# Nanobody variants against a TonB C-terminal domain-containing protein

The target is a TonB C-terminal domain-containing protein.

Target sequence: MHLIDRIQPNYPPIARAVGVQGQVILRAIISRQGTIANLQVVSGHPMLVKAAVDAVKQWRYRPYVLNGQPVEVETQITVNFLLSGG

Starting nanobody, numbered sequentially rather than by an antibody scheme: QVQLQESGGGLVQPGGSLRLSCAASGDFSSIKLVGWYRQAPGHQRELVAVKLTTGFIHYTESVKGRFTISRDNARKMVYLQMNSLKPEDTAVYYCNASPNDDGGDEDDEDNYWGQGTQVTVSS

Backbone model:
């Protein structure tokens, strides 16, 4: 996995306060330039979805090259929100 | 833009009940999260209850089973029914609303607050 820039999502304060945790699952196209395109929410708690989307839309990947040419790749992205004890 | 005004606070004996009301004006239909907070003298404001349009509801542990949050879209109202009141429930109660499911963040447009209504539980 050639993720170059990974912006950490900001844990929404109210989600932290009420103890909401879990995964946000997104589907995206990685463009020929390595940017996020066509970002769609597959699943996730309503309190977490926006934070995940706001972070992931800023992510950058190394372009995937097939037969000497950059190509678009569809991928599933999982963003975890965990409230650790520490 | 939404403006909020609480009412229904007052003095009540332990074990009593109160129903707080929060009247909204403006674009209430855009609001996805409603909530109640409270602040006692010398304490930080704390979350009491939150309700999303998706059906998610959370109560802080100390009020669970005694308080009920509800929302009436037609009347642009948010309510907090408070039963079995205790002296520890004494505080100023604030209505809160946000157009975001996550309650908003540091953006100025994320949170609307009322001015508060005093609840005092004492003999």
């Amino acid at each position: 996995m050639h993720l170059i820039d990974r912006i950490q999502p900001n844990y929404p304060p109210i989600a932290r306060a009420v103890g909401v945790q879990g995964q946000v699952i997104l589907r995206a196209i990685i463009s020929r330039q390595g940017t996020i395109a066509n970002l769609q929410v597959v699943s996730g708690h309503p309190m977490l979805v926006k934070a995940a989307v706001d972070a992931v839309k800023q992510w950058r990947y190394r372009p995937y090259v097939l037969n000497g040419q950059p190509v678009e790749v569809e991928t599933q992205i999982t963003v975890n929100f965990l409230l650790s004890g520490g | 833009q939404v403006q909020l005004q609480e009412s229904g606070g007052g003095l009540v004996q332990p074990g009593g009940s109160l129903r707080l009301s929060c009247a909204a004006s403006g674009d209430f239909s855009s609001i996805k999260l409603v909530g109640w907070y409270r602040q006692a003298p010398g304490h930080q404001r704390e979350l009491v209850a939150v309700k999303l349009t998706t059906g998610f509801i959370h109560y802080t542990e100390s009020v669970k089973g005694r308080f009920t949050i509800s929302r009436d879209n037609a009347r642009k109202m948010v309510y907090l029914q408070m039963n079995s009141l205790k002296p520890e429930d004494t505080a100023v109660y604030y209505c809160n609303a946000s157009p975001n499911d996550d309650g908003g963040d540091e953006d100025d447009e994320d949170n609307y607050w009322g001015q508060g209504t005093q609840v005092t539980v004492s003999s």

All structures and binding outcomes here are computed predictions, not measurements.

## 1. H58D/D102Y

In the starting design, the first reference, binder H58 in CDR2 rests against target V18, and D102 in CDR3 meets target P12 and M47. Replacing them with aspartate and tyrosine gives a much poorer predicted binder, and the reference stays. The variant has no reliable pose. A charge beside nonpolar V18 or a bulky ring at 102 could each be responsible.

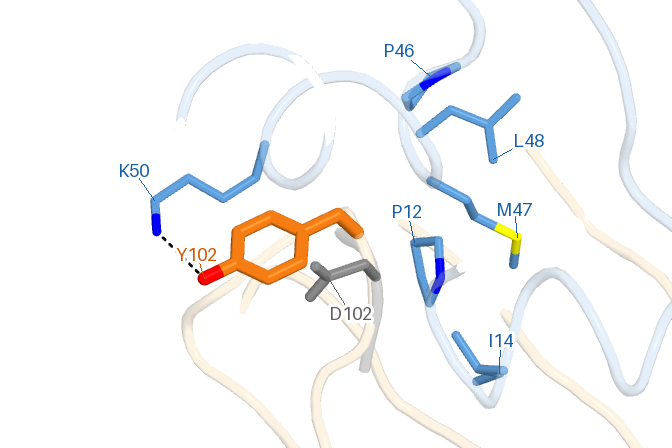
D102Y near target P12, P46 and M47, with the old side chain in gray, the new one in orange and target residues in blue. Throughout, dashed lines are the polar contacts of just the one model drawn; the discussion ignores those that don't recur across predictions.

## 2. D101I/D105W

Both substitutions exchange a CDR3 aspartate for a hydrophobic residue. Binder D101 contacts target P46, while D105 has no steady partner. The variant is a poorer predicted binder and is set aside. Its placement on the target is uncertain, so contacts cannot explain the loss, but adding nonpolar bulk to this loop is evidently not enough to help.

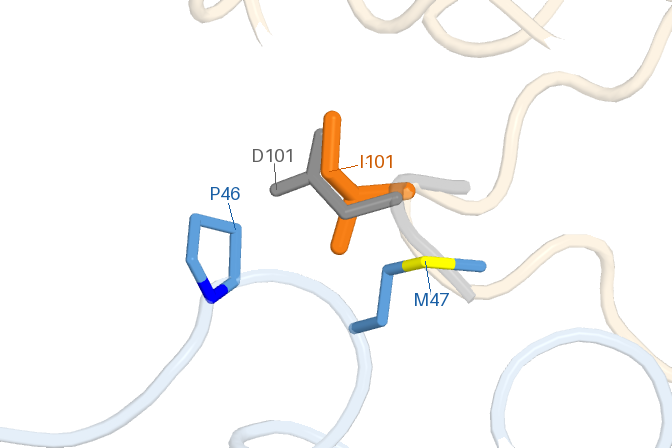
D101I with target P46 and M47.

## 3. F56W

Binder F56 in CDR2 lies across target V18, V20, H45 and M47, a largely hydrophobic patch. With tryptophan here, predicted binding is about the same, and the reference keeps F56. The indole preserves this packing and adds a hydrogen bond to target H45. The patch appears to accept either aromatic ring, with no clear net benefit from the added bond.

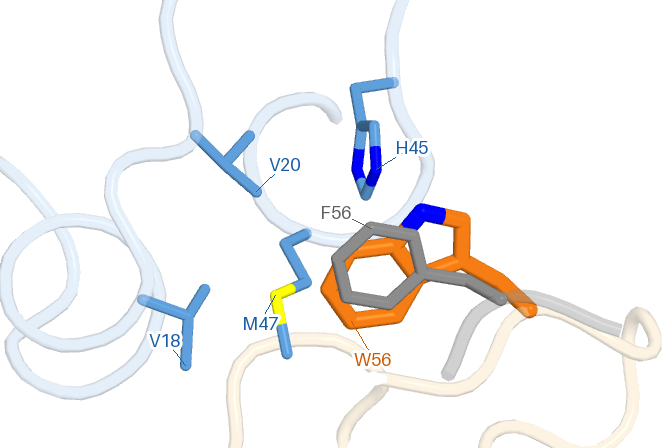
F56W with target V18, V20, H45 and M47.

## 4. L52S/F56L

Binder L52 in CDR2 packs against target P46 and M47, next to the patch covered by F56. Serine at 52 with leucine at 56 makes a poorer predicted binder, and neither is kept. No dependable pose emerges. Both substitutions remove nonpolar surface from around target M47, a plausible cause that cannot be assigned to either alone.

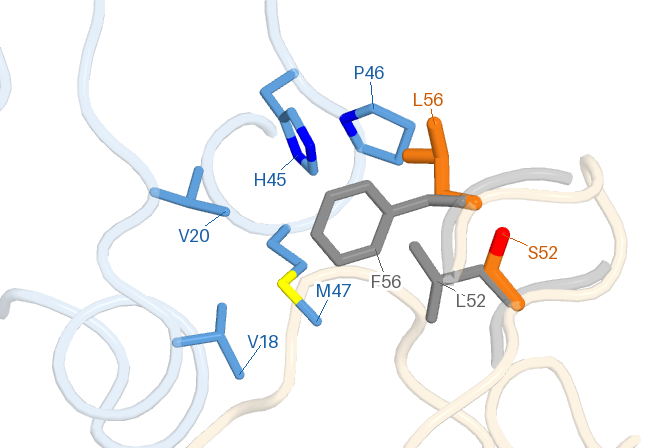
F56L and L52S with target V18, V20, H45, P46 and M47.

## 5. V50I

Binder V50 in CDR2 touches the helical target residues I14 and M47, and isoleucine lengthens it by one carbon. This variant is a better predicted binder and becomes the reference. I50 packs against target M47 but no longer against I14. The extra carbon may improve the fit near the methionine, although the contacts alone do not explain the gain.

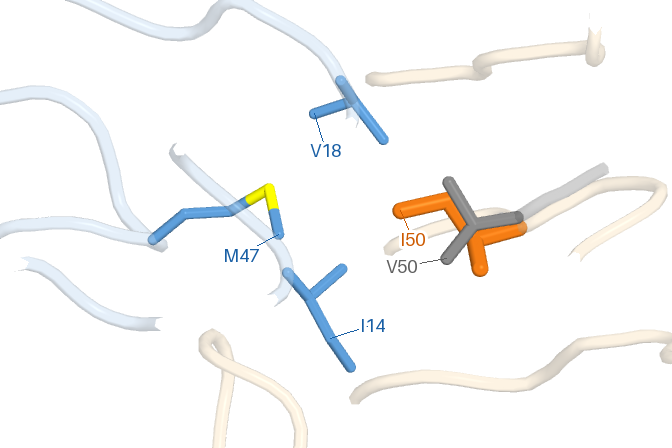
V50I with target I14, V18 and M47.

## 6. L33Y/I50Y/F56Y

Binder L33 in CDR1, which lay against target I14 at the start, now only grazes M47. I50 packs against that methionine, and F56 covers its usual patch. Tyrosine at all three positions yields a much poorer predicted binder, so the reference is unchanged. The complex cannot be modelled with confidence. Crowding, especially at 50, or the burial of new hydroxyl groups may be to blame.

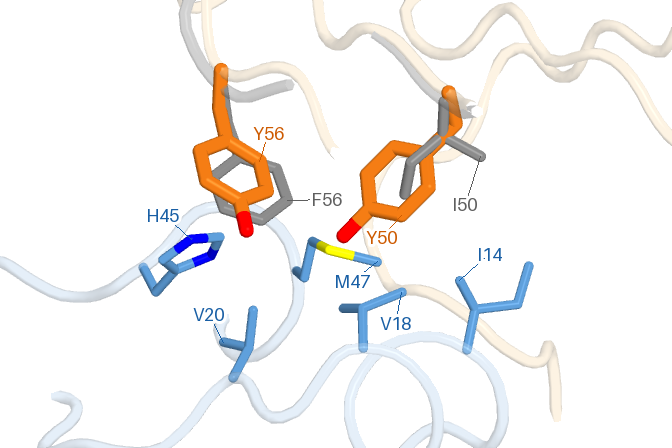
F56Y and I50Y with target I14, V18, V20, H45 and M47.

## 7. L52N/T54V

Binder L52 contacts target P46 and M47, and its CDR2 neighbor T54 also meets P46. The asparagine and valine pair is a much poorer predicted binder and is dropped. There is no trustworthy pose to inspect. Valine nearly preserves the shape of threonine, so a polar amide facing proline and methionine is the likelier problem, though it is not tested alone.

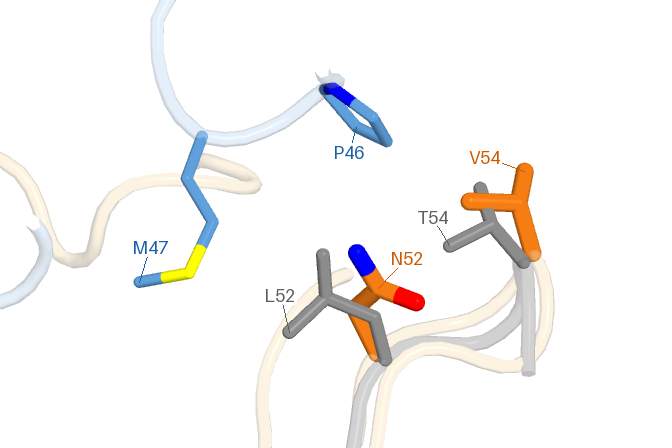
L52N and T54V with target P46 and M47.

## 8. F56L

Leucine alone now replaces binder F56, the ring spanning target V18, V20, H45 and M47. The result is a much poorer predicted binder, and F56 stays. The variant finds no well-defined position on the target. Since tryptophan is tolerated and leucine is not, hydrophobicity seems insufficient here, and the patch probably needs a broad, flat side chain.

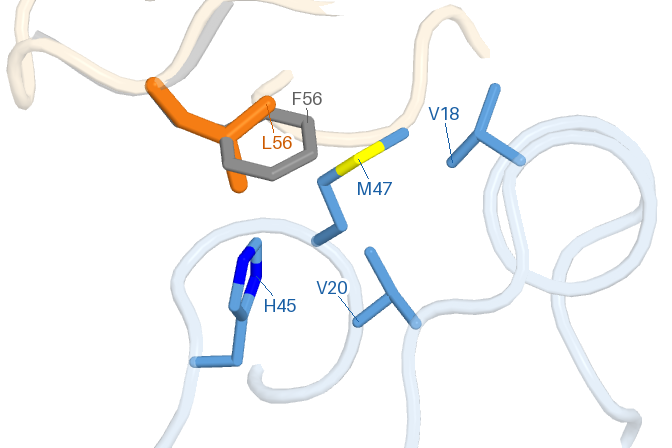
F56L with target V18, V20, H45 and M47.

## 9. H58L/D101R

Binder H58, against target V18, becomes leucine, and D101, against target P46, becomes arginine. Together they produce a much poorer predicted binder, which is not carried forward. The modelled pose is unreliable. Leucine should suit a valine chemically but lacks a ring, while arginine adds length and reverses a charge, so either could account for the loss.

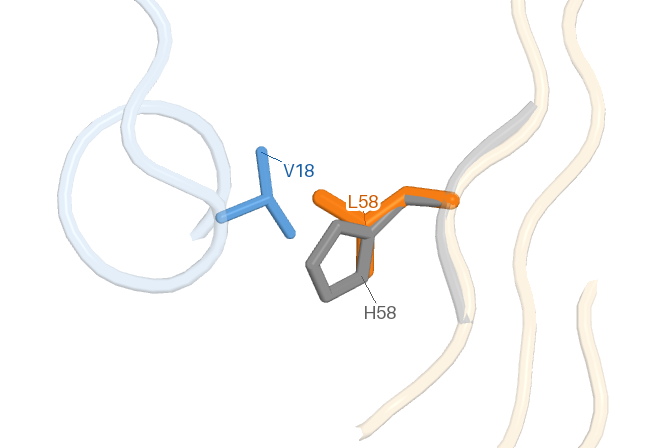
H58L with target V18.

## 10. T54A/H58L/D102L

The original residues are binder T54 at target P46, H58 at target V18, and D102 at target P12 and M47. With all three made aliphatic, the variant is a much poorer predicted binder, and the reference holds. No convincing pose is found. H58L is shared with variant 9, which casts suspicion on it without isolating its effect.

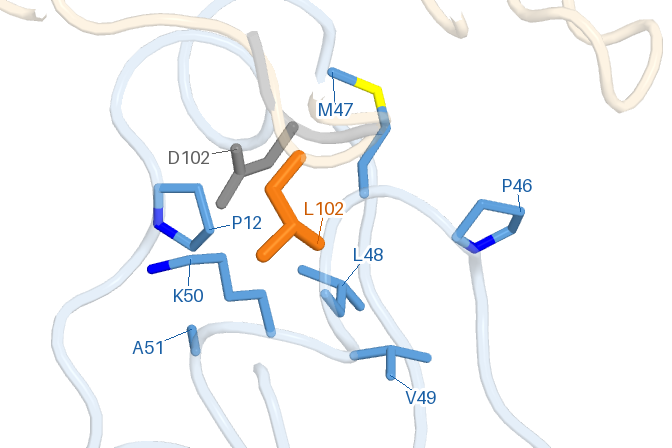
D102L with target P12, P46, M47 and K50.

## 11. N100Q

Binder N100 in CDR3 only brushes target K50, and glutamine extends its amide by one carbon. The variant is neither a better nor a poorer predicted binder to any clear degree, so N100 is retained. Q100 makes the same glancing contact with the lysine. This peripheral position probably contributes little with either amide.

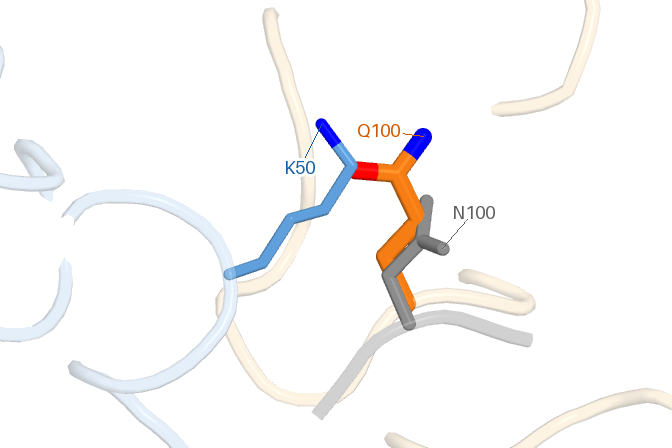
N100Q with target K50.

## 12. H58D

Aspartate replaces binder H58 at target V18, this time with no accompanying change. It makes a much poorer predicted binder and is discarded. The pose is again unresolved. A short carboxylate probably covers the valine badly and is costly to remove from water. This substitution could be enough to explain variant 1, leaving the effect of D102Y unknown.

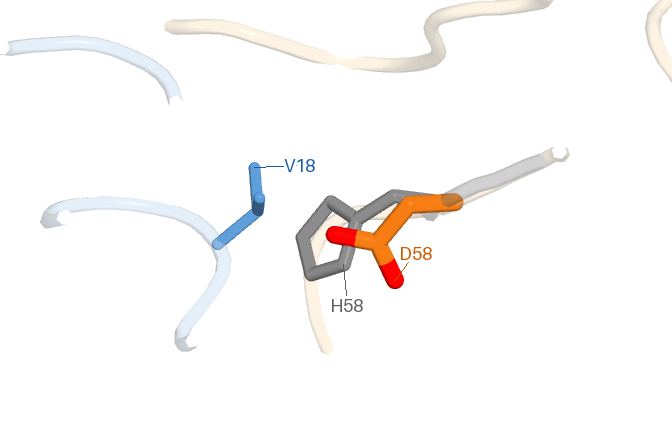
H58D with target V18.

## 13. H58W/D101A

Binder H58, on target V18, grows to tryptophan, while D101, on target P46, shrinks to alanine. The pair gives a better predicted binder, and both substitutions enter the reference. W58 packs against target V18 and hydrogen-bonds to its backbone, and A101 maintains the contact with P46. A wider ring over the valine and the removal of charge beside the proline are both plausible benefits, but their shares cannot be separated.

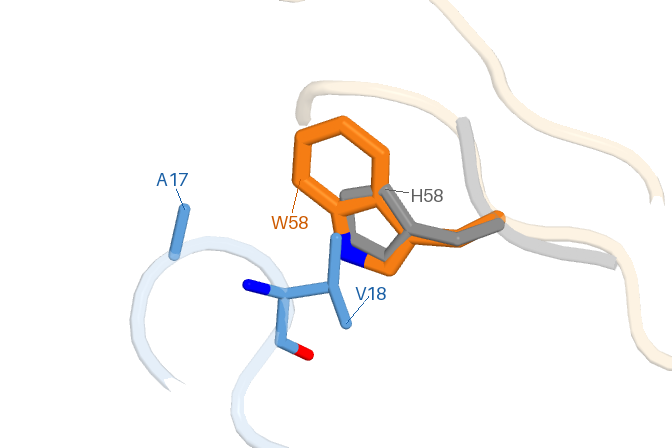
H58W with target A17 and V18.

## 14. L33F/T54D/F56W

Binder L33 has only marginal contact with target M47, T54 lies against target P46, and F56 spans target V18, V20, H45 and M47. With phenylalanine, aspartate and tryptophan in their places, the variant is a better predicted binder and takes over as the reference.

F33 reaches target I14, while D54 only skims P46. W56 packs against target V20, H45 and M47 and hydrogen-bonds to H45, but leaves V18. Binder I50 also loses its contact with target M47. F56W alone was neutral in an earlier background, so renewed coverage of I14 is an attractive explanation, though no substitution can be credited individually.

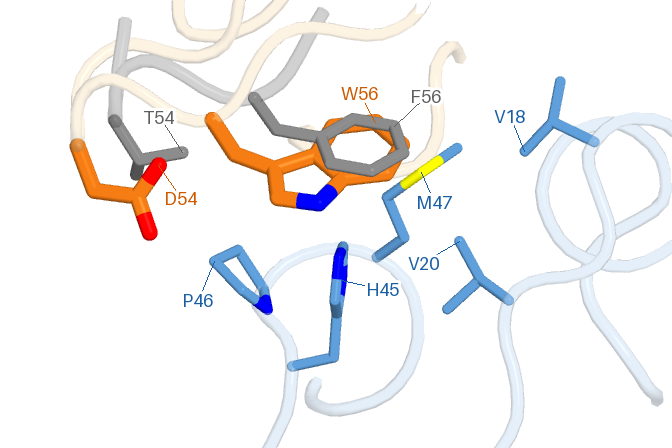
F56W and T54D with target V18, V20, H45, P46 and M47.

## 15. W56T/A101M

Binder W56 covers target V20, H45 and M47 and hydrogen-bonds to the histidine, while A101 sits against target P46. Threonine and methionine at these positions leave a much poorer predicted binder, and the reference stands. M101 still packs against target P46, but T56 loses all the tryptophan's contacts and merely grazes that proline. Uncovering the patch is the likely cause, in line with F56L.

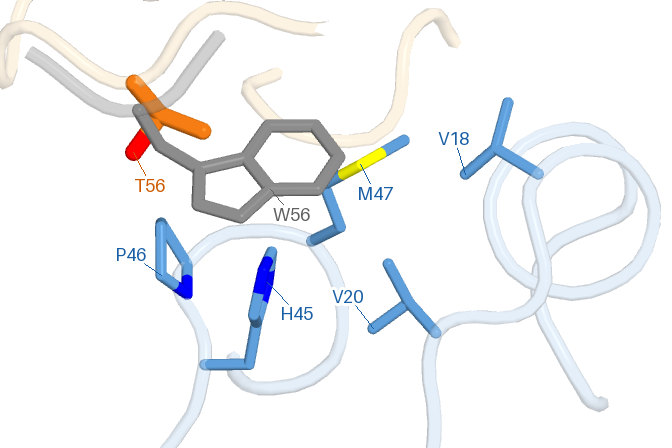
W56T with target V18, V20, H45, P46 and M47.

## 16. W58V

Binder W58 packs against target V18, although its backbone hydrogen bond is not evident in the current reference. Valine in its place gives a much poorer predicted binder, so W58 remains. V58 still touches target V18, and contact alone therefore does not explain the difference. Together with the aspartate and leucine variants, the result suggests that this position needs the breadth of an aromatic ring.

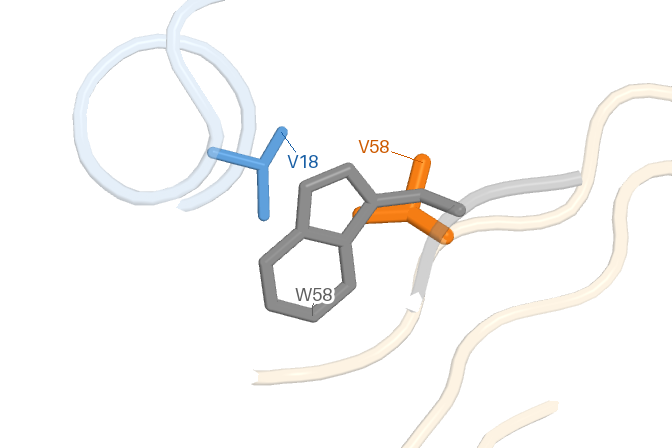
W58V with target V18.

## 17. F33I/D105I

Isoleucine replaces both binder F33, which contacts target I14, and D105, which has no consistent partner. This combination is a much poorer predicted binder and is not adopted. I33 loses target I14 and only brushes M47, while I105 gains contact with target P12 and P13. Elsewhere, binder I50 returns to target M47, and W56 regains target V18 but loses its hydrogen bond to H45. The added contacts apparently fail to offset the losses, though either substitution could drive the rearrangement.

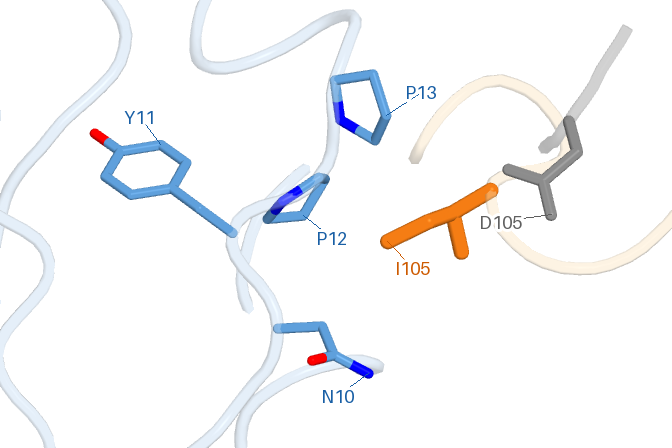
D105I with target N10, Y11, P12 and P13.

## 18. L52Y/D54E

Binder L52 packs against target P46 and M47, and D54 lies at the edge of P46. Enlarging them to tyrosine and glutamate results in a much poorer predicted binder, and the reference is kept. The variant cannot be placed reliably. Tyrosine may be too large or too polar for the leucine's site, but a contribution from glutamate cannot be excluded.

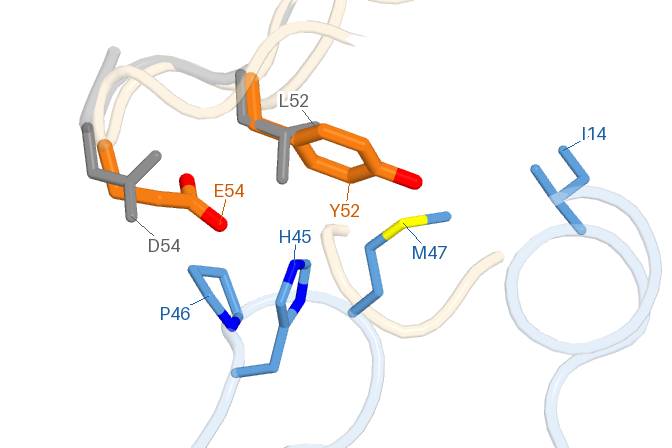
L52Y and D54E with target I14, H45, P46 and M47.

## Final design

The best design is variant 14, which carries L33F/V50I/T54D/F56W/H58W/D101A. It is a much better predicted binder than the starting nanobody, and its interface is modelled with confidence.

Final sequence: QVQLQESGGGLVQPGGSLRLSCAASGDFSSIKFVGWYRQAPGHQRELVAIKLTDGWIWYTESVKGRFTISRDNARKMVYLQMNSLKPEDTAVYYCNASPNADGGDEDDEDNYWGQGTQVTVSS

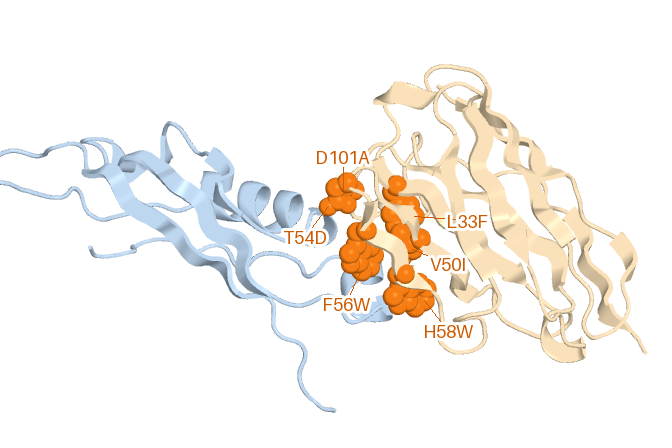
The final complex, with the target in pale blue, the binder in pale orange and the side chains that differ from the start as orange spheres.

## What the predictions favor

The predictions favor close, mostly nonpolar coverage of the helical target residues I14, V18, P46 and M47 and the loop residues P12, V20 and H45. The clearest requirements are in CDR2. Binder position 56 needs an aromatic ring, phenylalanine or tryptophan, over target V20, H45 and M47. Position 58 needs one against target V18, with tryptophan in the best design and histidine tolerated. Isoleucine is preferred to valine at binder position 50, although its direct contact does not persist in the final complex.

Other preferences rest on combined substitutions and are less certain. The predictions favor binder F33 reaching target I14, L52 against target P46 and M47, and the small A101 beside target P46. Binder D102 stays against target P12 and M47, and D54 is tolerated at the rim.

The main changes to avoid are smaller, nonaromatic residues at binder positions 56 and 58, even hydrophobic ones, and a negative charge against target V18. Polar or bulky replacements for binder L52 and larger hydrophobic residues in place of the CDR3 aspartates appear only in poorer predicted binders. The modelled site seems to reward side chains of the right shape more than added hydrophobicity.